# Fitting a helical minibinder to a CheW protein

A lone histidine sits among prolines and leucines at this site on a putative CheW protein from Ectothiorhodospiraceae. Nothing here has been assayed: the structures and every effect on binding come from computation.

Target sequence: MSDAQESLSCFIVPVTEHHLLLPQPAVAEVVTQQFMREIPGAPPWLTGLVEWRNEQVPVVSVETLMGAAPEPRNRLQRMLVMHGLEQFPGLTYYALQVRGIPHPLKIRPQDLEASSEPDPGDGSIARRVRASGVTCLIPTLERIEGLLKEYLQRL

Starting binder, 68 residues: MRRRRRRRRRDRGLTREEEQFELMLELIRMMIRFLRALMKRNGGNGEALREYLEELLEFRRRFRRERQ

Modelled complex:
């Protein structure tokens, strides 16, 4: 009988130009929405609000946070509803804009390699890695939630 | 010389092996934080969540010891 090796349960999910590597417990639901409400005056990375389970959930583009140009809005959007960390009261959920279905992946320490290429932007939003041979970004979710909460509190 | 490559890696203050180790620790830390948040929402009654959290805490302890 083989010994179980410790691993982390993650999702890998495509966005526009990248793949994100996310901890499985961070994801509440994969949704496809037909309507997203714009927030007037919002920064480009805060793409809008969606109603999900009777809540208004802000939607973030990780790539735009890193400096990519915002994509044109489509009527049909796919997103991952994320659990907010409890350290930011009032942000129970938010969403990440995605282009595909999250694929489960178990990551052992040997499956994770640092990339020789630089982190995108100034490196504060995501770290570039290779996970089981796939080039991915690990978003700094705590920082993303902090930026989102800071902006929403000013409204 | 190797200045351009060294500068990129040293901008984060870590060697390649240290970067790999820190990335894994970052993932483990994030997993633990989200599991704790989910347990709070379930009132601490999620036996499967608690068992997974305990396994991750032990994993983190062992993983850190490998560094030392």
């Amino acid at each position: 009988m083989s010994d179980a090796q410790e691993s982390l349960s993650c999702f890998i999910v495509p966005v526009t130009e990248h793949h994100l590597l996310l901890p499985q417990p961070a994801v509440a639901e994969v949704v496809t929405q037909q309507f997203m409400r714009e927030i007037p005056g919002a920064p480009p990375w805060l793409t809008g609000l969606v109603e999900w389970r009777n809540e208004q959930v802000p939607v973030v583009s990780v790539e735009t946070l890193m400096g990519a140009a915002p994509e044109p809005r489509n009527r049909l959007q796919r997103m991952l509803v994320m659990h907010g960390l409890e350290q930011f009261p009032g942000l129970t959920y938010y969403a990440l804009q995605v282009r595909g279905i999250p694929h489960p992946l178990k990551i052992r320490p040997q499956d994770l390699e640092a990339s020789s290429e630089p982190d995108p932007g100034d490196g504060s939003i995501a770290r570039r890695v290779r996970a089981s041979g796939v080039t991915c970004l690990i978003p700094t979710l705590e920082r993303i939630e902090g930026l989102l909460k800071e902006y929403l509190q000013r409204l | 010389m190797r200045r351009r490559r060294r500068r990129r890696r040293r901008d984060r203050g870590l060697t390649r092996e240290e970067e790999q180790f820190e990335l894994m620790l970052e993932l483990i830390r994030m997993m633990i934080r989200f599991l704790r948040a989910l347990m709070k929402r379930n009132g601490g009654n999620g036996e499967a969540l608690r068992e997974y959290l305990e396994e991750l805490l032990e994993f983190r302890r062992r993983f850190r010891r490998e560094r030392q």

The binder lays its second helix across the target's Leu112, Leu8, Pro23 and Pro25, reaching His83 at the far end, while its third helix lies near the target's N-terminus. Every change is to the binder, and each design is compared with the best so far, the working design.

## Design 1: Leu23→Met, Phe59→Arg

The short version for this pair: likely worse binding. Met23 keeps the leucine's contacts with the target's Leu112, Ala114 and Val129 and adds Glu113 and Arg127. Arg59 hydrogen-bonds to the backbone of target Ser7 but gives up the phenylalanine's contact with Leu8. Losing that nonpolar cover may be the cost, though either change could be responsible. Neither is kept.

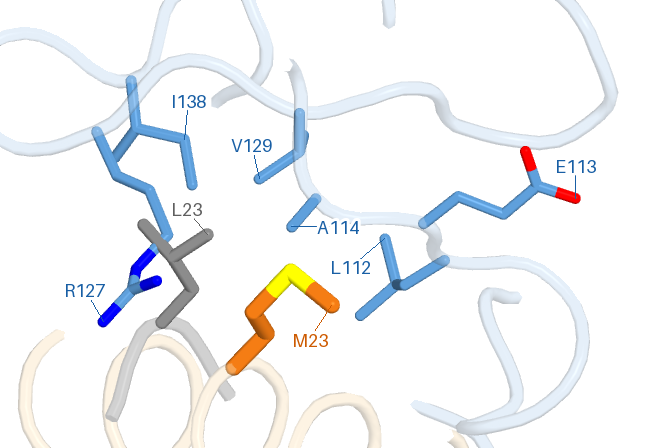
Leu23→Met near target Leu112, Ala114 and Val129, with the old side chain gray, the new one orange and target residues blue. Dashes in these pictures mark polar contacts in a single prediction; the description keeps to bonds found in a majority of the models.

## Design 2: Met31→Ala, Phe34→His

Under these changes, predicted affinity goes up. Ala31 still touches the target's Pro23 and Pro25 but no longer reaches Leu8 or Ser9. His34 stays against target Pro25, Ala26, His83 and Leu85, lets go of Leu141, and adds a hydrogen bond to the His83 backbone. Binder Met30 picks up Ile138 and Leu141. Smaller side chains may let the helix seat better, but the changes share the credit. This becomes the working design.

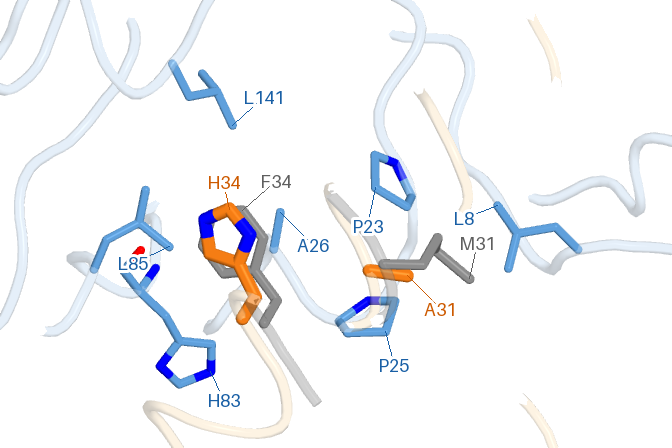
Phe34→His and Met31→Ala beside target Pro23, Pro25, His83 and Leu85.

## Design 3: Leu27→Phe, Ile28→Trp, Arg41→Tyr, Leu56→Phe

This variant should bind far less tightly than the working design. No reliable bound arrangement emerges, so there are no new contacts to read. Leu27 had nestled among the target's Leu21, Leu112 and Ile138, Ile28 and Leu56 had grazed Leu8, and Arg41 had bonded to the Gly84 backbone. Crowding by the new rings is plausible but unproven. All are dropped.

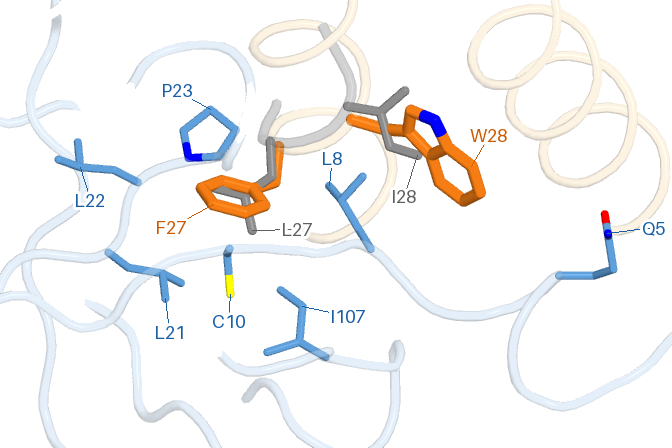
Leu27→Phe and Ile28→Trp with target Leu8, Leu21, Pro23 and Ile107.

## Design 4: Leu23→Ile, Leu27→Ile, His34→Tyr, Leu57→Glu

In brief, binding is likely unchanged. Ile23 keeps most of the leucine's partners, while Ile27 trades the target's Leu21 and Leu112 for Leu8. Tyr34 loses the bond to target His83 but reaches Leu141 and hydrogen-bonds to Glu145. Position 57 stays off the interface. These look like even trades, and the working design stands.

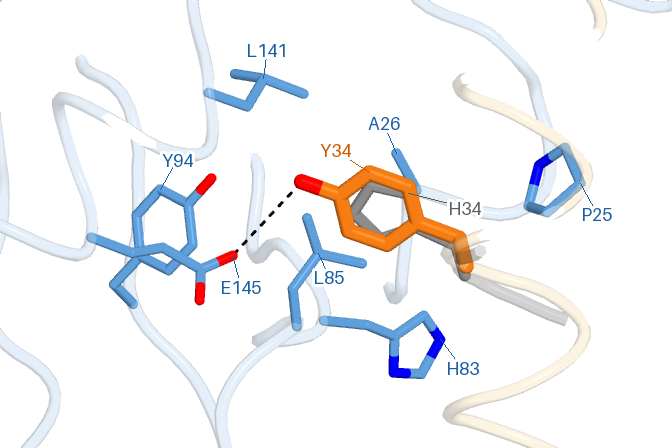
His34→Tyr among target Pro25, His83, Leu141 and Glu145.

## Design 5: Arg16→Tyr, Ala31→Phe, Lys40→Ile, Leu56→Phe

With these changes, computed affinity falls steeply. Phe31 reaches into the target's Leu8, Cys10, Leu21, Leu22 and Pro23, and the binder shifts position. The salt bridges from Arg16 to target Glu113 and from Lys40 to Glu86 disappear, although Tyr16 still hydrogen-bonds to Glu113. Phe56 finds no stable partner. The ring at 31 may wedge the helix out of place, with the lost charge pairs adding to the damage. Nothing is kept.

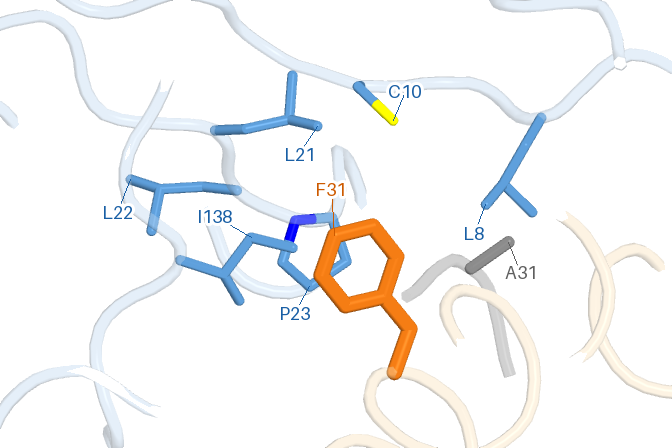
Ala31→Phe near target Leu8, Cys10, Leu21 and Pro23, with the old binder laid onto the new pose.

## Design 6: Met24→Ile, Tyr52→Trp

This variant is expected to bind more tightly than the working design. Ile24 retains the target's Ile107, Pro109 and Leu112 while releasing Ser7 and Leu8, and binder Phe59 gains contact with Leu8. Trp52 extends the tyrosine's hold on target Pro25 to Gln24. A compact branched side chain and a broader ring may each fit these surfaces better, even though the Lys40 salt bridge is lost. Both go forward.

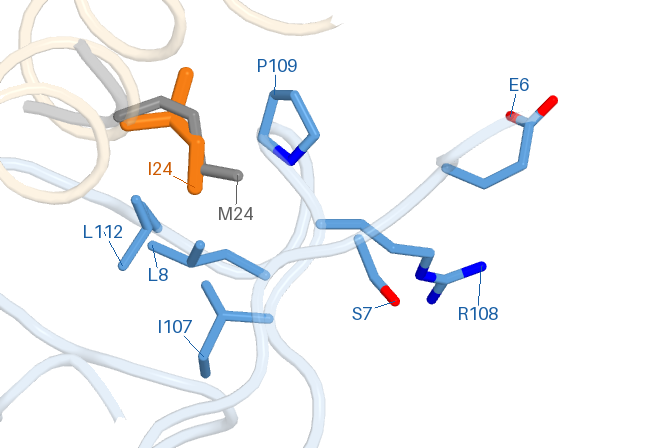
Met24→Ile beside target Leu8, Ile107, Pro109 and Leu112.

## Design 7: Glu19→Arg, Arg41→Met, Leu56→Met, Phe63→Val

The short version here: likely better binding. Much of the direct change is lost contact. Arg19 only brushes target Ala114, Val63 leaves Pro109, and Met41 abandons the arginine's hydrogen bonds and its salt bridge to Glu86. In return, Met56 settles against target Leu8, and binder Gln20 forms hydrogen bonds to Glu113 and the Gln110 backbone. The contacts do not single out a cause. The whole set joins the working design.

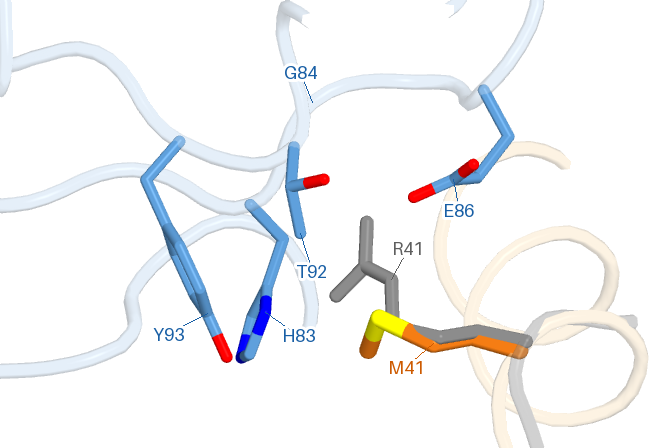
Arg41→Met near target His83, Gly84, Glu86 and Thr92.

## Design 8: Arg4→Ala, Arg7→Asn

Under this pair, modelled affinity holds steady. Both positions lie in the binder's first helix and make no lasting target contact before or after, which probably explains why removing their charge matters so little. The working design stays.

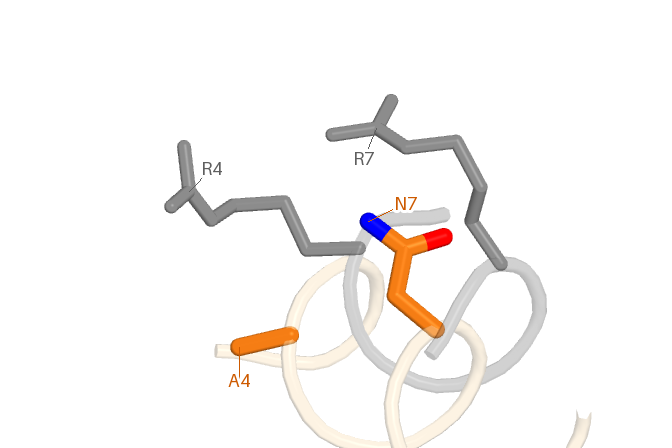
Arg4→Ala and Arg7→Asn, with no target residue close enough to draw.

## Design 9: Arg3→Val, Leu27→Ile

This variant should bind about as well as the working design. Position 3 is away from the target. Ile27 keeps the target's Leu8, Leu112 and Ile138 and exchanges Leu21 for Pro23, suggesting that this nonpolar hollow accepts either branching pattern. Neither change is adopted.

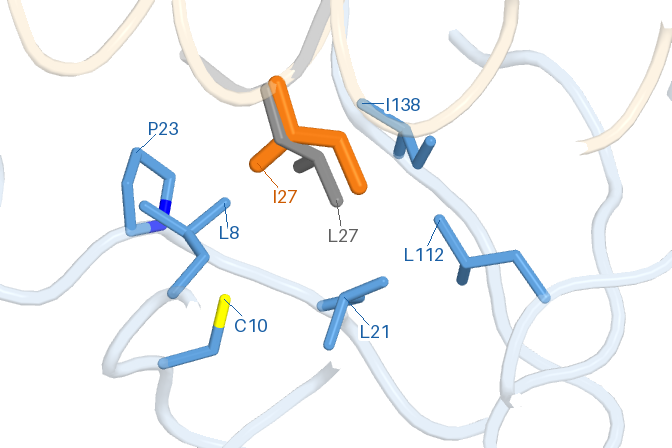
Leu27→Ile among target Leu8, Leu21, Pro23, Leu112 and Ile138.

## Design 10: Met41→Lys, Glu55→Arg

Put briefly, there is likely no change in binding. Lys41 hydrogen-bonds to the backbone of target Gly84 and Thr92, where methionine made only glancing contact, and position 55 skims Gln5 with either charge. Bonds at the rim compete with water, which may be why they buy nothing. The working design stands.

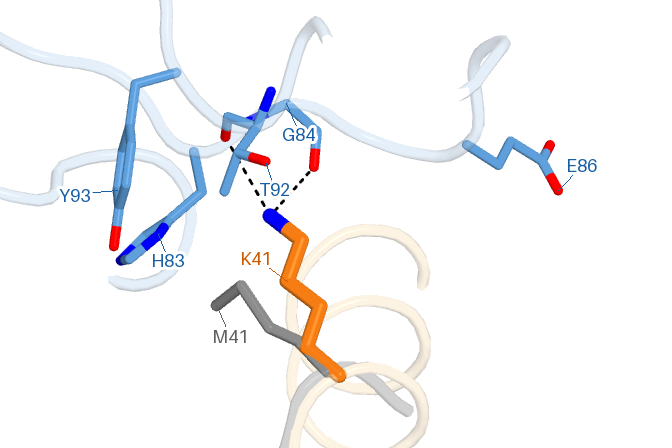
Met41→Lys beside target Gly84, Glu86 and Thr92.

## Design 11: Leu23→Ile, Val63→Phe

With this pair, predicted affinity goes down. Ile23 keeps the target's Leu112 and Val129 and swaps Glu113 for Ala114 and Arg127. Phe63 regains target Pro109, while binder Gln20 loses its bonds to Gln110 and Glu113. Since Ile23 was part of the neutral design 4, suspicion leans toward the ring at 63. Both are set aside.

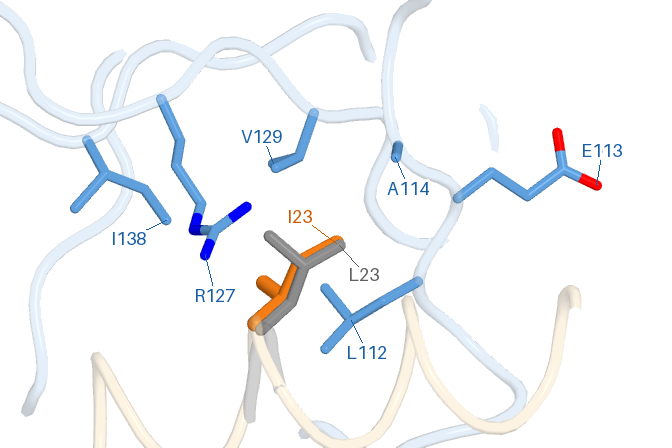
Leu23→Ile near target Leu112, Ala114, Arg127 and Val129.

## Design 12: Arg19→Ser, Leu27→Met, Glu55→Thr, Phe59→Tyr

This variant is predicted to match the working design in binding. Met27 leaves the target's Leu112 for Leu22 and Pro23, staying in nonpolar company. Tyr59 preserves the ring's contacts from target Gln5 to Leu8 and adds a hydrogen bond to the Glu6 backbone. Ser19 still grazes Ala114, and Thr55 leans on Gln5. The main nonpolar contacts seem adequately replaced, and nothing is carried forward.

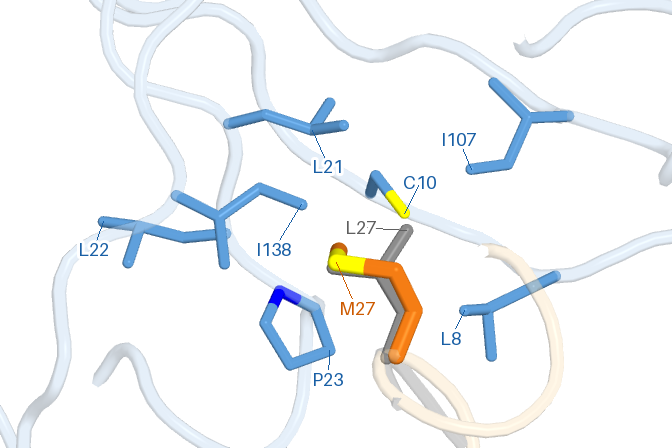
Leu27→Met among target Leu8, Leu21, Leu22, Pro23 and Ile138.

## Design 13: Arg4→Ala, Glu22→Ala

The short version for these alanines: likely no change in binding. Neither position holds the target before or after, although 22 lies on the main binding helix. The working design stays.

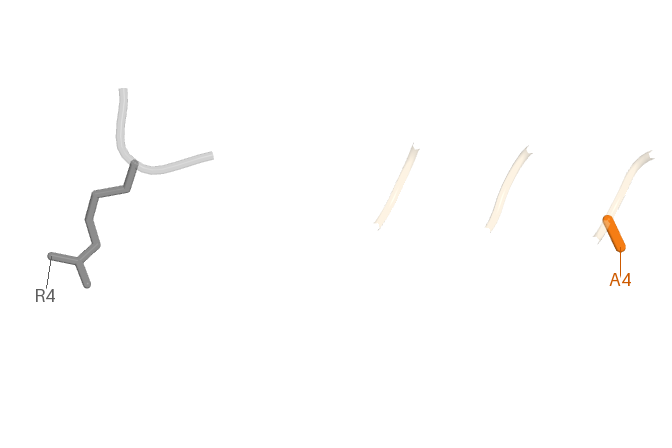
Arg4→Ala, with the old binder laid onto the new pose and no target residue near enough to draw.

## Design 14: His34→Tyr, Phe59→Tyr

Under the two tyrosines, computed affinity stays level. Tyr34 again exchanges the bond to the target's His83 backbone for one to Glu145 and reaches Leu141. Tyr59 again bonds to the backbone of target Glu6. Both sites seem to accept a hydroxyl-bearing ring without rewarding it, and neither change is kept.

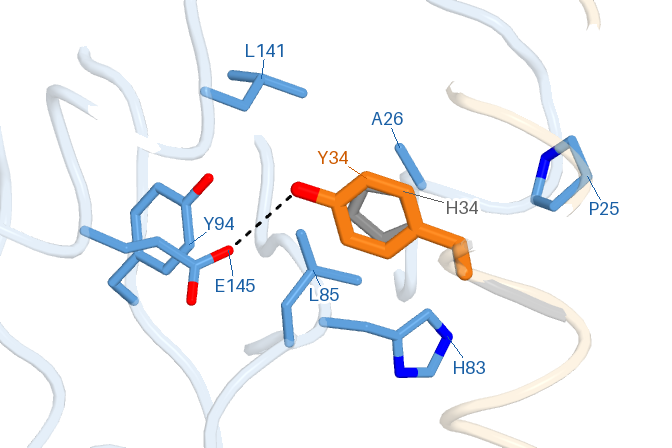
His34→Tyr beside target Ala26, His83, Leu85 and Glu145.

## Design 15: Phe21→His, Ala37→Leu

This variant should hold the target about as tightly as the working design. His21 loses contact with target Pro109, and Leu37 touches Gln87 in place of Leu85 and Glu86. Binder His34 lets go of His83, while Arg33 gains a salt bridge to Glu86. That gain may offset the losses, or the lost contacts may be worth little. The working design stands.

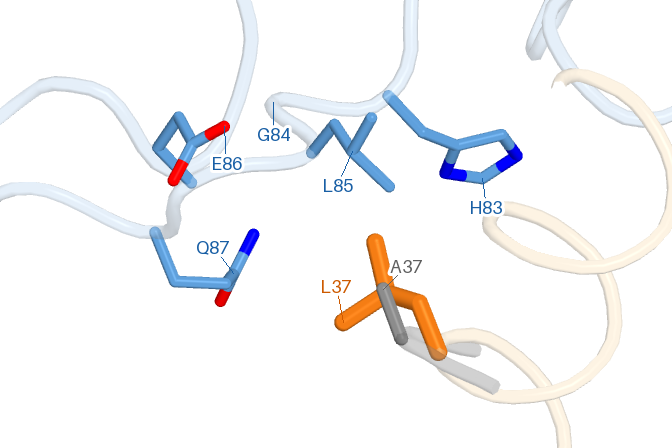
Ala37→Leu near target Leu85, Glu86 and Gln87.

## Design 16: Arg4→Ala, Leu23→Ile

In short, binding is likely the same. Ala4 remains clear of the target, and Ile23 keeps the leucine's partners while adding target Ala114. Binder Gln20 loses the same bonds as in design 11, this time without penalty. That points to Phe63, at least alongside Ile23, as the earlier liability, though its contacts do not show why. Neither change is adopted.

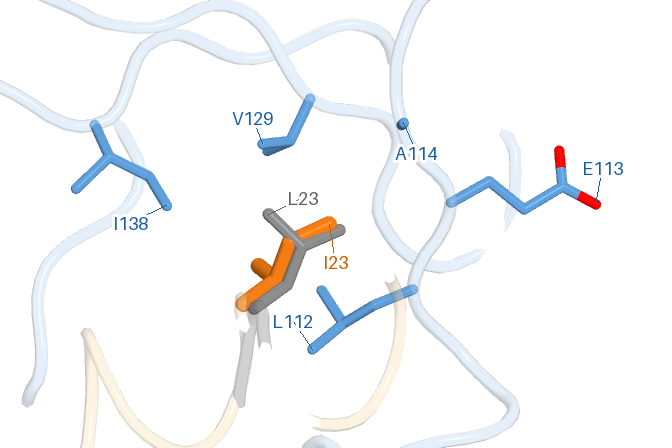
Leu23→Ile against target Leu112, Glu113, Ala114 and Val129.

## Design 17: Ile28→Met, Met30→Phe, Arg33→Gln, Leu35→Lys

With these changes, predicted affinity drops sharply. No dependable complex is obtained. Ile28 had touched the target's Leu8, Met30 had lain among Pro23, Ile138 and Leu141, Arg33 had paired with Glu142, and Leu35 had covered Pro25. A rigid ring in a snug space, a broken salt bridge or a charge against proline could each hurt. All are discarded.

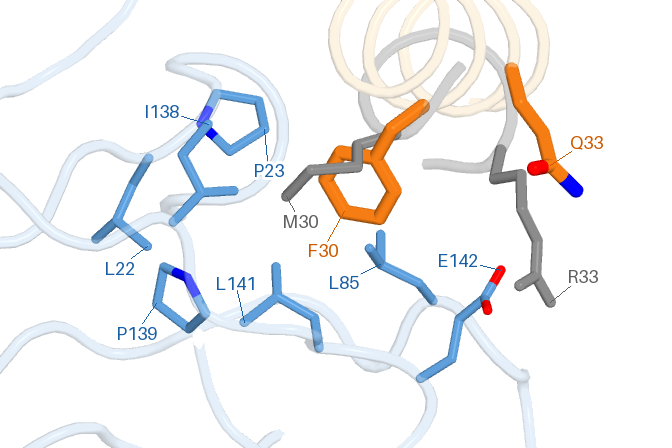
Met30→Phe and Arg33→Gln with target Pro23, Ile138, Leu141 and Glu142.

## What this target wants

The best binder is design 7, which also carries the changes from designs 2 and 6. It is predicted to bind far better than the start, with a confidently modelled interface.

Final sequence: MRRRRRRRRRDRGLTREERQFELILELIRMAIRHLRALMKMNGGNGEALREWLEEMLEFRRRVRRERQ

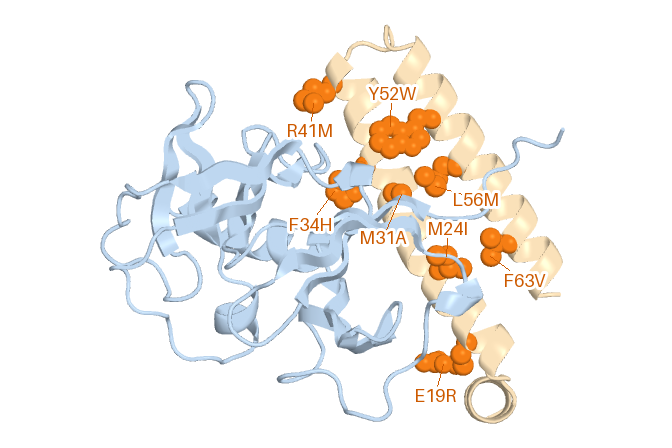
The final complex, target pale blue and binder pale orange, with side chains that differ from the start as orange spheres.

The predictions favor a stripe of medium-sized nonpolar side chains along the binder's second helix. Leucine or isoleucine suits position 23, against target Leu112 and Val129. Ile24 meets Ile107 and Pro109, leucine, isoleucine or methionine serves at 27 near Leu8 and Ile138, and Met30 lies by Pro23 and Leu141. They also favor a small residue at 31, over the target's Pro23 and Pro25, and histidine or tyrosine at 34, beside His83.

On the third helix, the favored arrangement has Trp52 joining Leu35 over target Pro25, with Met56 and an aromatic ring at 59 covering Leu8. Salt bridges flank the core, from binder Arg16 to target Glu113 and from Arg29 and Arg33 to Glu142. Extra hydrogen bonds at 41 or 59 bring no predicted gain, and the first helix appears to contribute little.

The predictions argue against large rings at 27, 28, 30, 31, 56 and 63, and against positive charge at 35 or 59. Each was tried only alongside other changes, so these are cautions about combinations more than verdicts on single residues.